# A minibinder against a RelE/ParE family toxin

## The starting design

The target was a bacterial RelE/ParE family toxin from a type II toxin-antitoxin system.

Target sequence: MDKPFARRIAERINWLAANLDNIRPEPFTGDLAGFYKFRIGDYRIIYEILHDEQVIVIHEIGHRRDIYRRR

Starting binder: QKKKKWAWVLLVLEENPDDDIYEIDVLIINPDGTTSILIAEYDLKTGKFENVSFTDEKKSKFSNVEKILKYAIKNYKRLKKLR

Predicted complex (target, then binder):
Amino acid sequence: MDKPFARRIAERINWLAANLDNIRPEPFTGDLAGFYKFRIGDYRIIYEILHDEQVIVIHEIGHRRDIYRRR
Amino acid sequence: QKKKKWAWVLLVLEENPDDDIYEIDVLIINPDGTTSILIAEYDLKTGKFENVSFTDEKKSKFSNVEKILKYAIKNYKRLKKLR
């Protein structure tokens, strides 16, 4: 992952963290219940929200085609 | 919550095939916006982190990093199992 793209990913995740209380997280359902998805252009991240710790855990960043293959 | 600040953590896990040890690169964005990079090894047999180092003197202000990482690794395994 080159530096300009990595910076863009970090900026979008920073936005997510700053605005988490004001947005509606998009949940997975079924076997992936408890995980959420967030889109960054052609990429999606899979993340968790740890409310007690006030932390977002990013489990995966991948092209949306690759993430769909995991389902 | 108007005053709550979220940290976020990106985990990059690489399995070491020789010893059941995950090599972990962790990007931590602290609530104040500062960045910390943590490098560690997680031993699957003992459940302990080893060789933990930060990239500079700016350590994470994140007092429960080990707890977060253990939880994240558990859920990472759950995610991979569902494949």
């Amino acid at each position: 992952m080159d530096k300009p793209f990595a910076r863009r990913i970090a900026e979008r995740i920073n936005w997510l963290a700053a605005n988490l209380d004001n947005i509606r997280p998009e949940p997975f359902t079924g076997d992936l219940a408890g995980f959420y998805k967030f889109r960054i252009g052609d990429y999606r991240i899979i993340y968790e929200i740890l409310h007690d710790e006030q932390v977002i855990v990013i489990h995966e960043i991948g092209h949306r085609r690759d993430i769909y293959r995991r389902r | 919550q108007k005053k709550k600040k979220w940290a976020w953590v990106l985990l990059v896990l690489e399995e070491n095939p020789d010893d059941d040890i995950y090599e972990i690169d962790v990007l931590i964005i602290n609530p104040d916006g500062t960045t910390s990079i943590l490098i560690a090894e997680y031993d699957l047999k003992t459940g302990k982190f080893e060789n933990v180092s930060f990239t500079d003197e700016k350590k994470s202000k994140f007092s429960n990093v080990e707890k977060i990482l253990k939880y994240a690794i558990k859920n990472y395994k759950r995610l991979k199992k569902l494949r």

The binder's first strand paired with the target's sheet, its backbone hydrogen-bonding to target Gln54, Ile56 and Ile58. Binder Trp6 and Trp8 reached toward a neighbouring target helix, while the binder's own helix lay across the sheet, from target Glu53 to Phe35. Every structure and binding outcome here was predicted by a model rather than measured. Each mutant was made from the best design so far, the incumbent, and compared with it.

## The paired strand and the helix end

The mutant combining Val9 to Asn, Asn75 to Asp and Arg83 to Phe was predicted to bind less strongly than the incumbent. It could not be placed reliably. Val9 had rested on target Val55, and Asn75 had hydrogen-bonded to target Glu48. A polar group on a hydrophobic surface, or one acid facing another, could be costly, but no mutation was isolated.

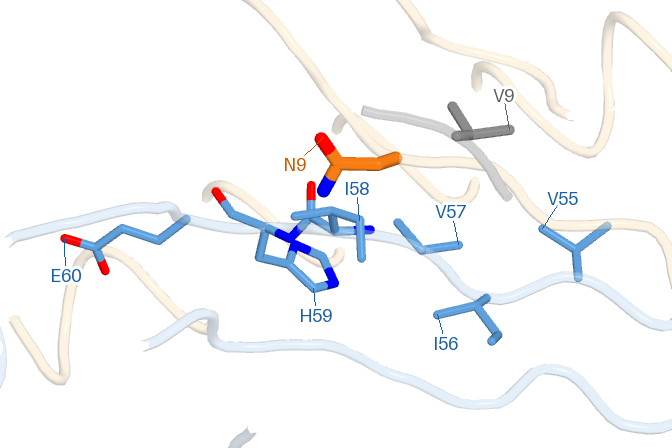
Val9 to Asn, laid onto the earlier pose beside target Val55 to Glu60, with the old side chain gray, the new one orange and target residues blue. These views use one predicted model apiece and draw its polar contacts as dashes; the description keeps to bonds found in a majority of the models.

Arg78 to Thr, in the helix, was neutral for predicted binding. Arginine had hydrogen-bonded to the backbone of target Asp31 and Ala33 and leaned on Phe35, whereas the shorter threonine packed against target Leu32. Those hydrogen bonds appeared dispensable.

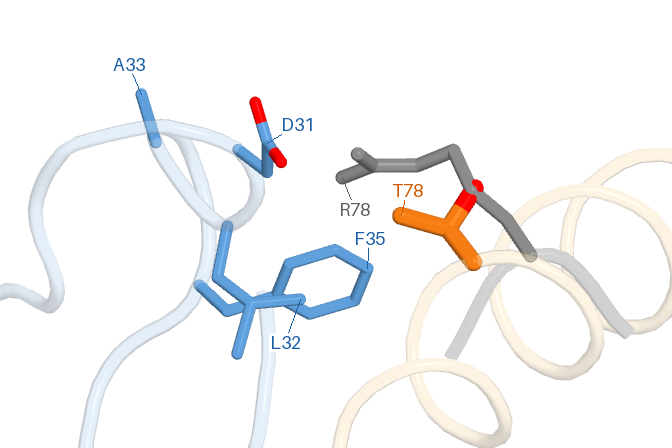
Arg78 to Thr with target Asp31, Leu32, Ala33 and Phe35.

The binder with Trp8 to Tyr matched the incumbent in the model. Tyrosine kept the packing on target Ile13 and Ile56 and the hydrogen bond to Asn14, trading Ala10 for Ala17. Either aromatic ring with a polar group seemed to serve.

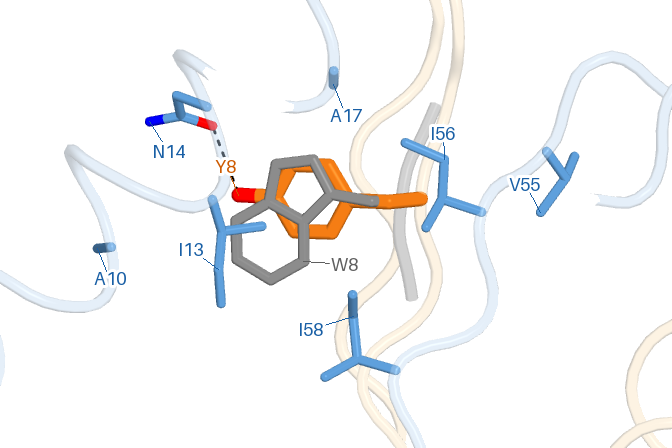
Trp8 to Tyr with target Ala10, Ile13, Asn14, Ala17 and Ile56.

The Leu11 to Thr mutant was expected to bind less strongly, and its placement was uncertain. This strand leucine had only grazed target Val57 and Ile58, so the contacts did not explain the loss.

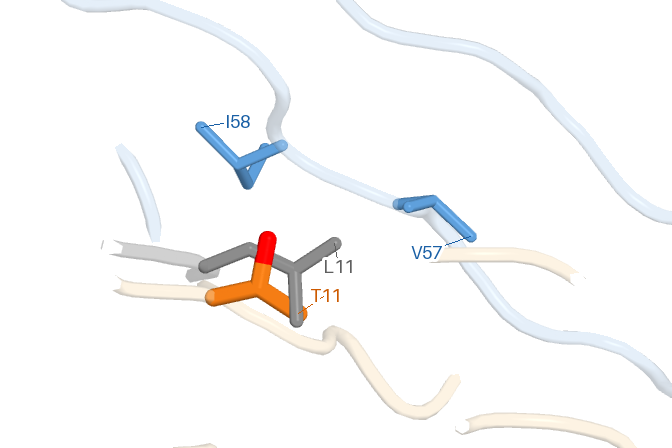
Leu11 to Thr with target Val57 and Ile58.

Leu10 to Ile made little difference to computed binding, although the pose shifted. Leucine had packed on target Ile58; isoleucine bonded to its backbone and packed on Val57. Binder Trp6 left target Ala17, Leu20 and Ile49 but gained backbone bonds to the target strand, perhaps an even exchange.

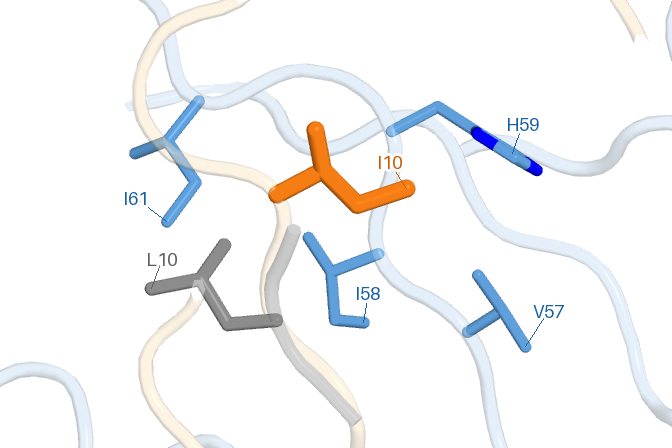
Leu10 to Ile with target Val57, Ile58, His59 and Ile61.

## The helix face and the N-terminal loop

The binder with Tyr71 to Phe and Ala72 to Glu underperformed the incumbent in the prediction. No dependable pose emerged. The original residues had lain against target Leu50 and Val57, respectively. Forcing a larger, charged side chain against Val57 was a plausible cause, though the lost tyrosine hydroxyl could also have mattered.

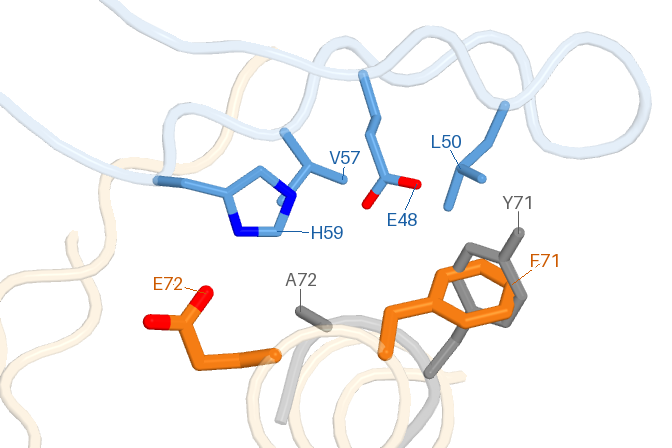
Tyr71 to Phe and Ala72 to Glu with target Glu48, Leu50, Val57 and His59.

The mutant carrying Phe62 to Leu and Leu79 to Ile was predicted to bind about as strongly as the incumbent. Leu62 still met target Val55, and Ile79 kept target Phe35, Ile46 and His59 while adding Leu32. Both helix positions stayed hydrophobic, which probably preserved the fit.

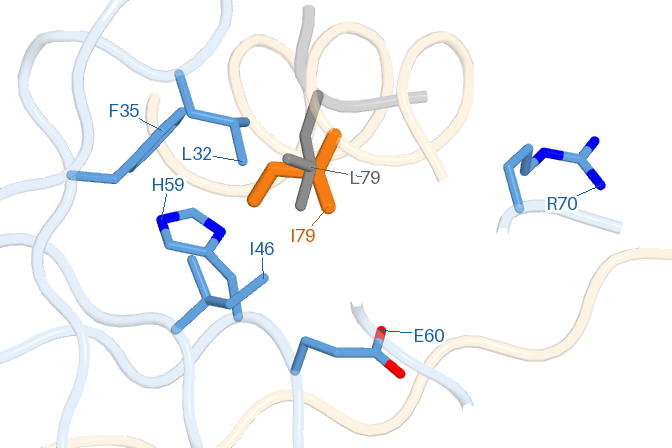
Leu79 to Ile with target Leu32, Phe35, Ile46 and His59.

Lys4 to Gln, in the N-terminal loop, left modelled binding about level. Lysine had brushed target Asp21 and Gln54; glutamine settled against target Ala17 and Ala18. The positive charge apparently contributed little.

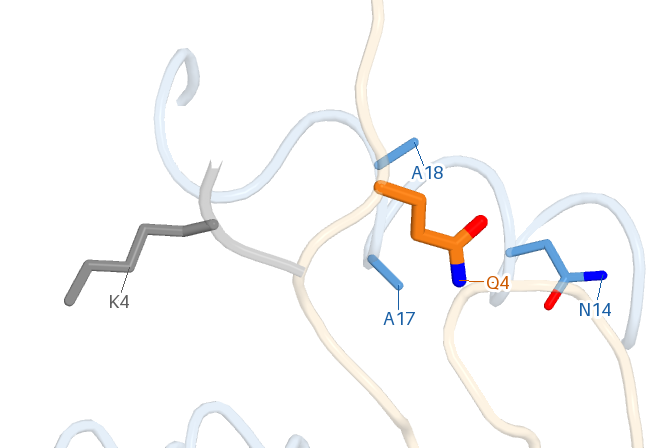
Lys4 to Gln, with the old binder laid onto the new pose, near target Asn14, Ala17 and Ala18.

The binder with Tyr76 to Asn was predicted to outbind the incumbent by a large margin. From the helix, tyrosine had scarcely reached target His59, whereas asparagine hydrogen-bonded to both its backbone and side chain. A compact amide can donate and accept hydrogen bonds at close range, which likely explained the gain. It came despite binder Lys67 losing its salt bridge to target Glu53 and binder Ile68 losing some packing. This mutant became the incumbent.

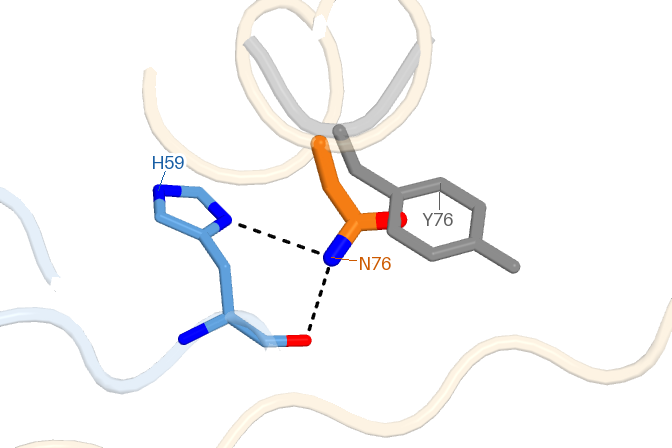
Tyr76 to Asn with target His59.

The mutant with Lys4 to Ile, Lys5 to Pro and Ile68 to Val was expected to bind less strongly. Both new loop residues made only glancing contact, and position 68 moved from target Glu53 to Leu50. Removing two lysines or stiffening the loop might have mattered, but the contacts gave no clear cause.

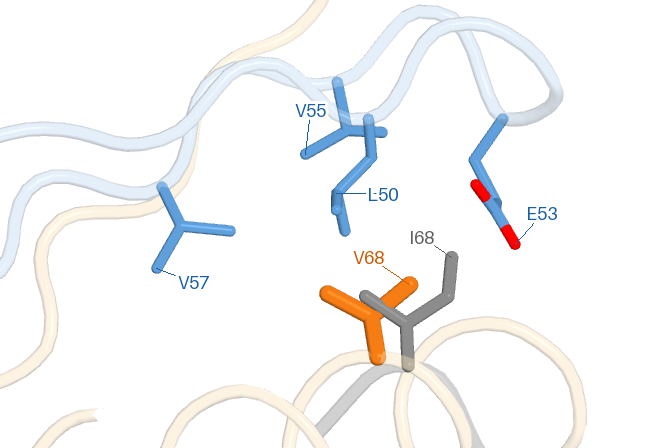
Ile68 to Val with target Leu50, Glu53, Val55 and Val57.

Asn75 to Gln was neutral in the calculation. The longer amide gave up packing on target Phe35 but kept the hydrogen bond to Glu48, suggesting that this bond mattered more.

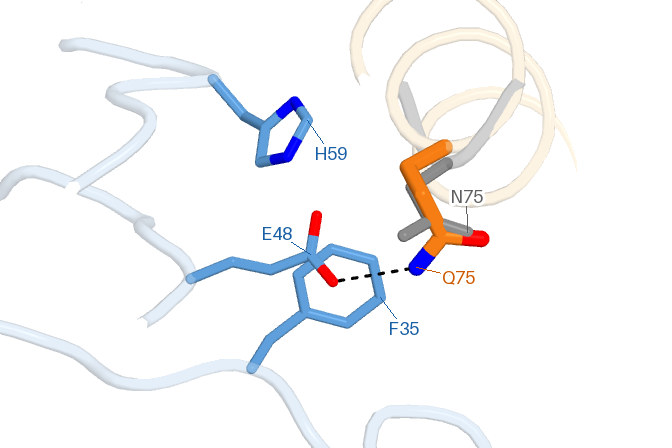
Asn75 to Gln with target Phe35, Glu48 and His59.

## The sheet surface and its acidic rim

The binder with Val9 to Leu, Ile68 to Val and Arg83 to Gln outbound the incumbent in the model. Leu9 kept the strand pairing and extended its packing from target Val55 to Val57. Val68 stayed against target Glu53, and Gln83 replaced a salt bridge to target Glu60 with a hydrogen bond, losing contact with Ile46. Fuller coverage of the valines was a reasonable explanation, but credit could not be divided. All three mutations were carried forward.

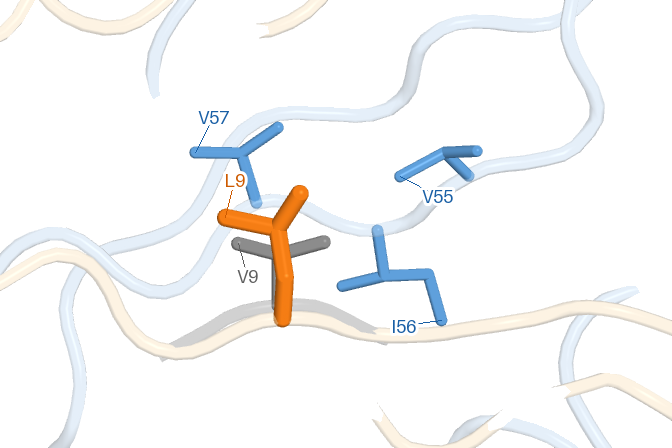
Val9 to Leu with target Val55, Ile56 and Val57.

The Leu11 to Arg mutant was predicted to bind less strongly. Leucine had by now formed a backbone hydrogen bond with target Ile58, but arginine held no lasting contact. The pose shifted, and binder Trp6 left target Ala17, Leu20 and Ile49. Since threonine had also fared worse, a hydrophobic side chain here may have helped seat the strand.

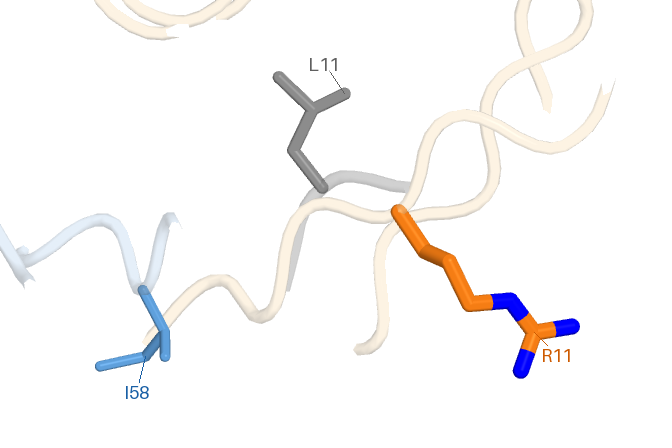
Leu11 to Arg with target Ile58.

Asn64 to Gln together with Lys67 to Arg helped predicted binding. Helix position 64 had no stable target contact before or after. Arg67, however, restored the salt bridge to target Glu53, perhaps because its broad guanidinium group engaged the acid more readily. That made it the likelier contributor, although it was not tested alone. The pair joined the incumbent.

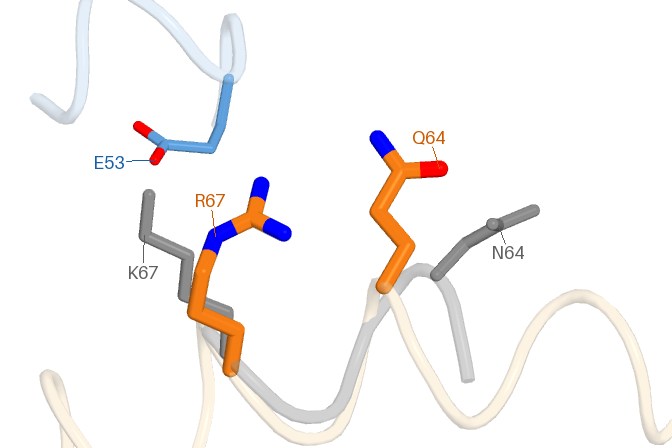
Lys67 to Arg and Asn64 to Gln with target Glu53.

The binder with Asn75 to Ile fell short of the incumbent in computed binding. Isoleucine packed on target Phe35 and His59 but could not hydrogen-bond to Glu48, and binder Arg78 lost its hold on target Asp31 and Phe35. Extra hydrophobic contact apparently did not replace the amide.

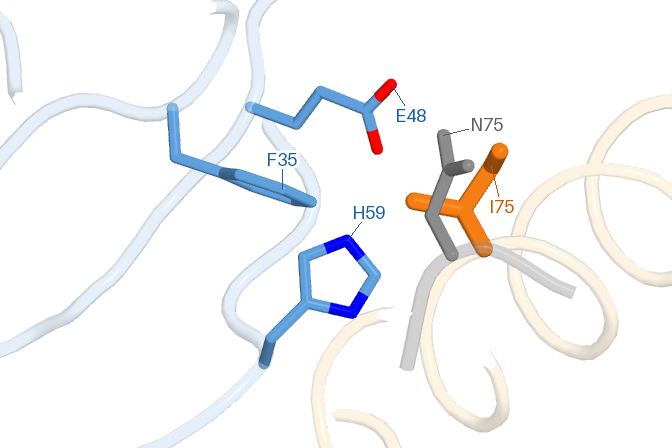
Asn75 to Ile with target Phe35, Glu48 and His59.

The mutant combining Ala7 to Val and Asn75 to Gln was predicted to bind far less strongly. Val7 kept the strand pairing, and Gln75 kept target Phe35 and Glu48. However, binder Trp8 lost its hydrogen bond to target Asn14, and binder Trp6 lost packing on target Ala17 and Leu50. Gln75 had been neutral in an earlier background, so suspicion fell on the bulkier Val7 disturbing the flanking tryptophans, though this remained an inference.

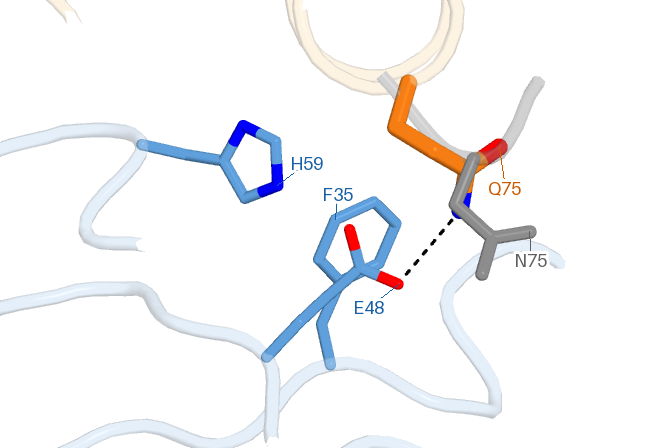
Asn75 to Gln with target Phe35, Glu48 and His59.

## The complex as a whole

The best design carried Val9 to Leu, Asn64 to Gln, Lys67 to Arg, Ile68 to Val, Tyr76 to Asn and Arg83 to Gln. Its interface was confidently modelled, and its predicted binding was far better than the starting design's.

Final binder: QKKKKWAWLLLVLEENPDDDIYEIDVLIINPDGTTSILIAEYDLKTGKFENVSFTDEKKSKFSQVERVLKYAIKNNKRLKKLQ

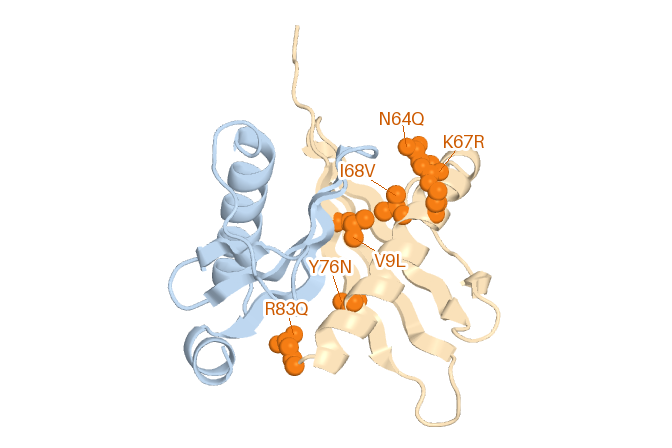
The final complex, with the target pale blue, the binder pale orange and side chains that differ from the start as orange spheres.

## What the target wants

The predictions favored a binder strand paired with target Gln54, Ile56 and Ile58 through positions 7, 9 and 11. Its preferred side chains were Trp6 against target Leu20 and Ile49, Trp or Tyr at 8 beside target Ile13 and Asn14, and aliphatic residues at 9 to 11. Alanine looked safest at 7.

On the binder helix, the clearest predicted gain came from Asn76 bonding to target His59. The model also favored an amide at 75 for target Glu48, a hydrophobic residue at 79 over target Phe35 and Ile46, and probably arginine at 67 for target Glu53. Positions 4, 62 and 78 tolerated the substitutions tried.

The predictions argued against Thr or Arg at 11 and Ile at 75. More tentatively, because they came only in combinations, they discouraged Val at 7, Asn at 9, and acids at 72 or 75.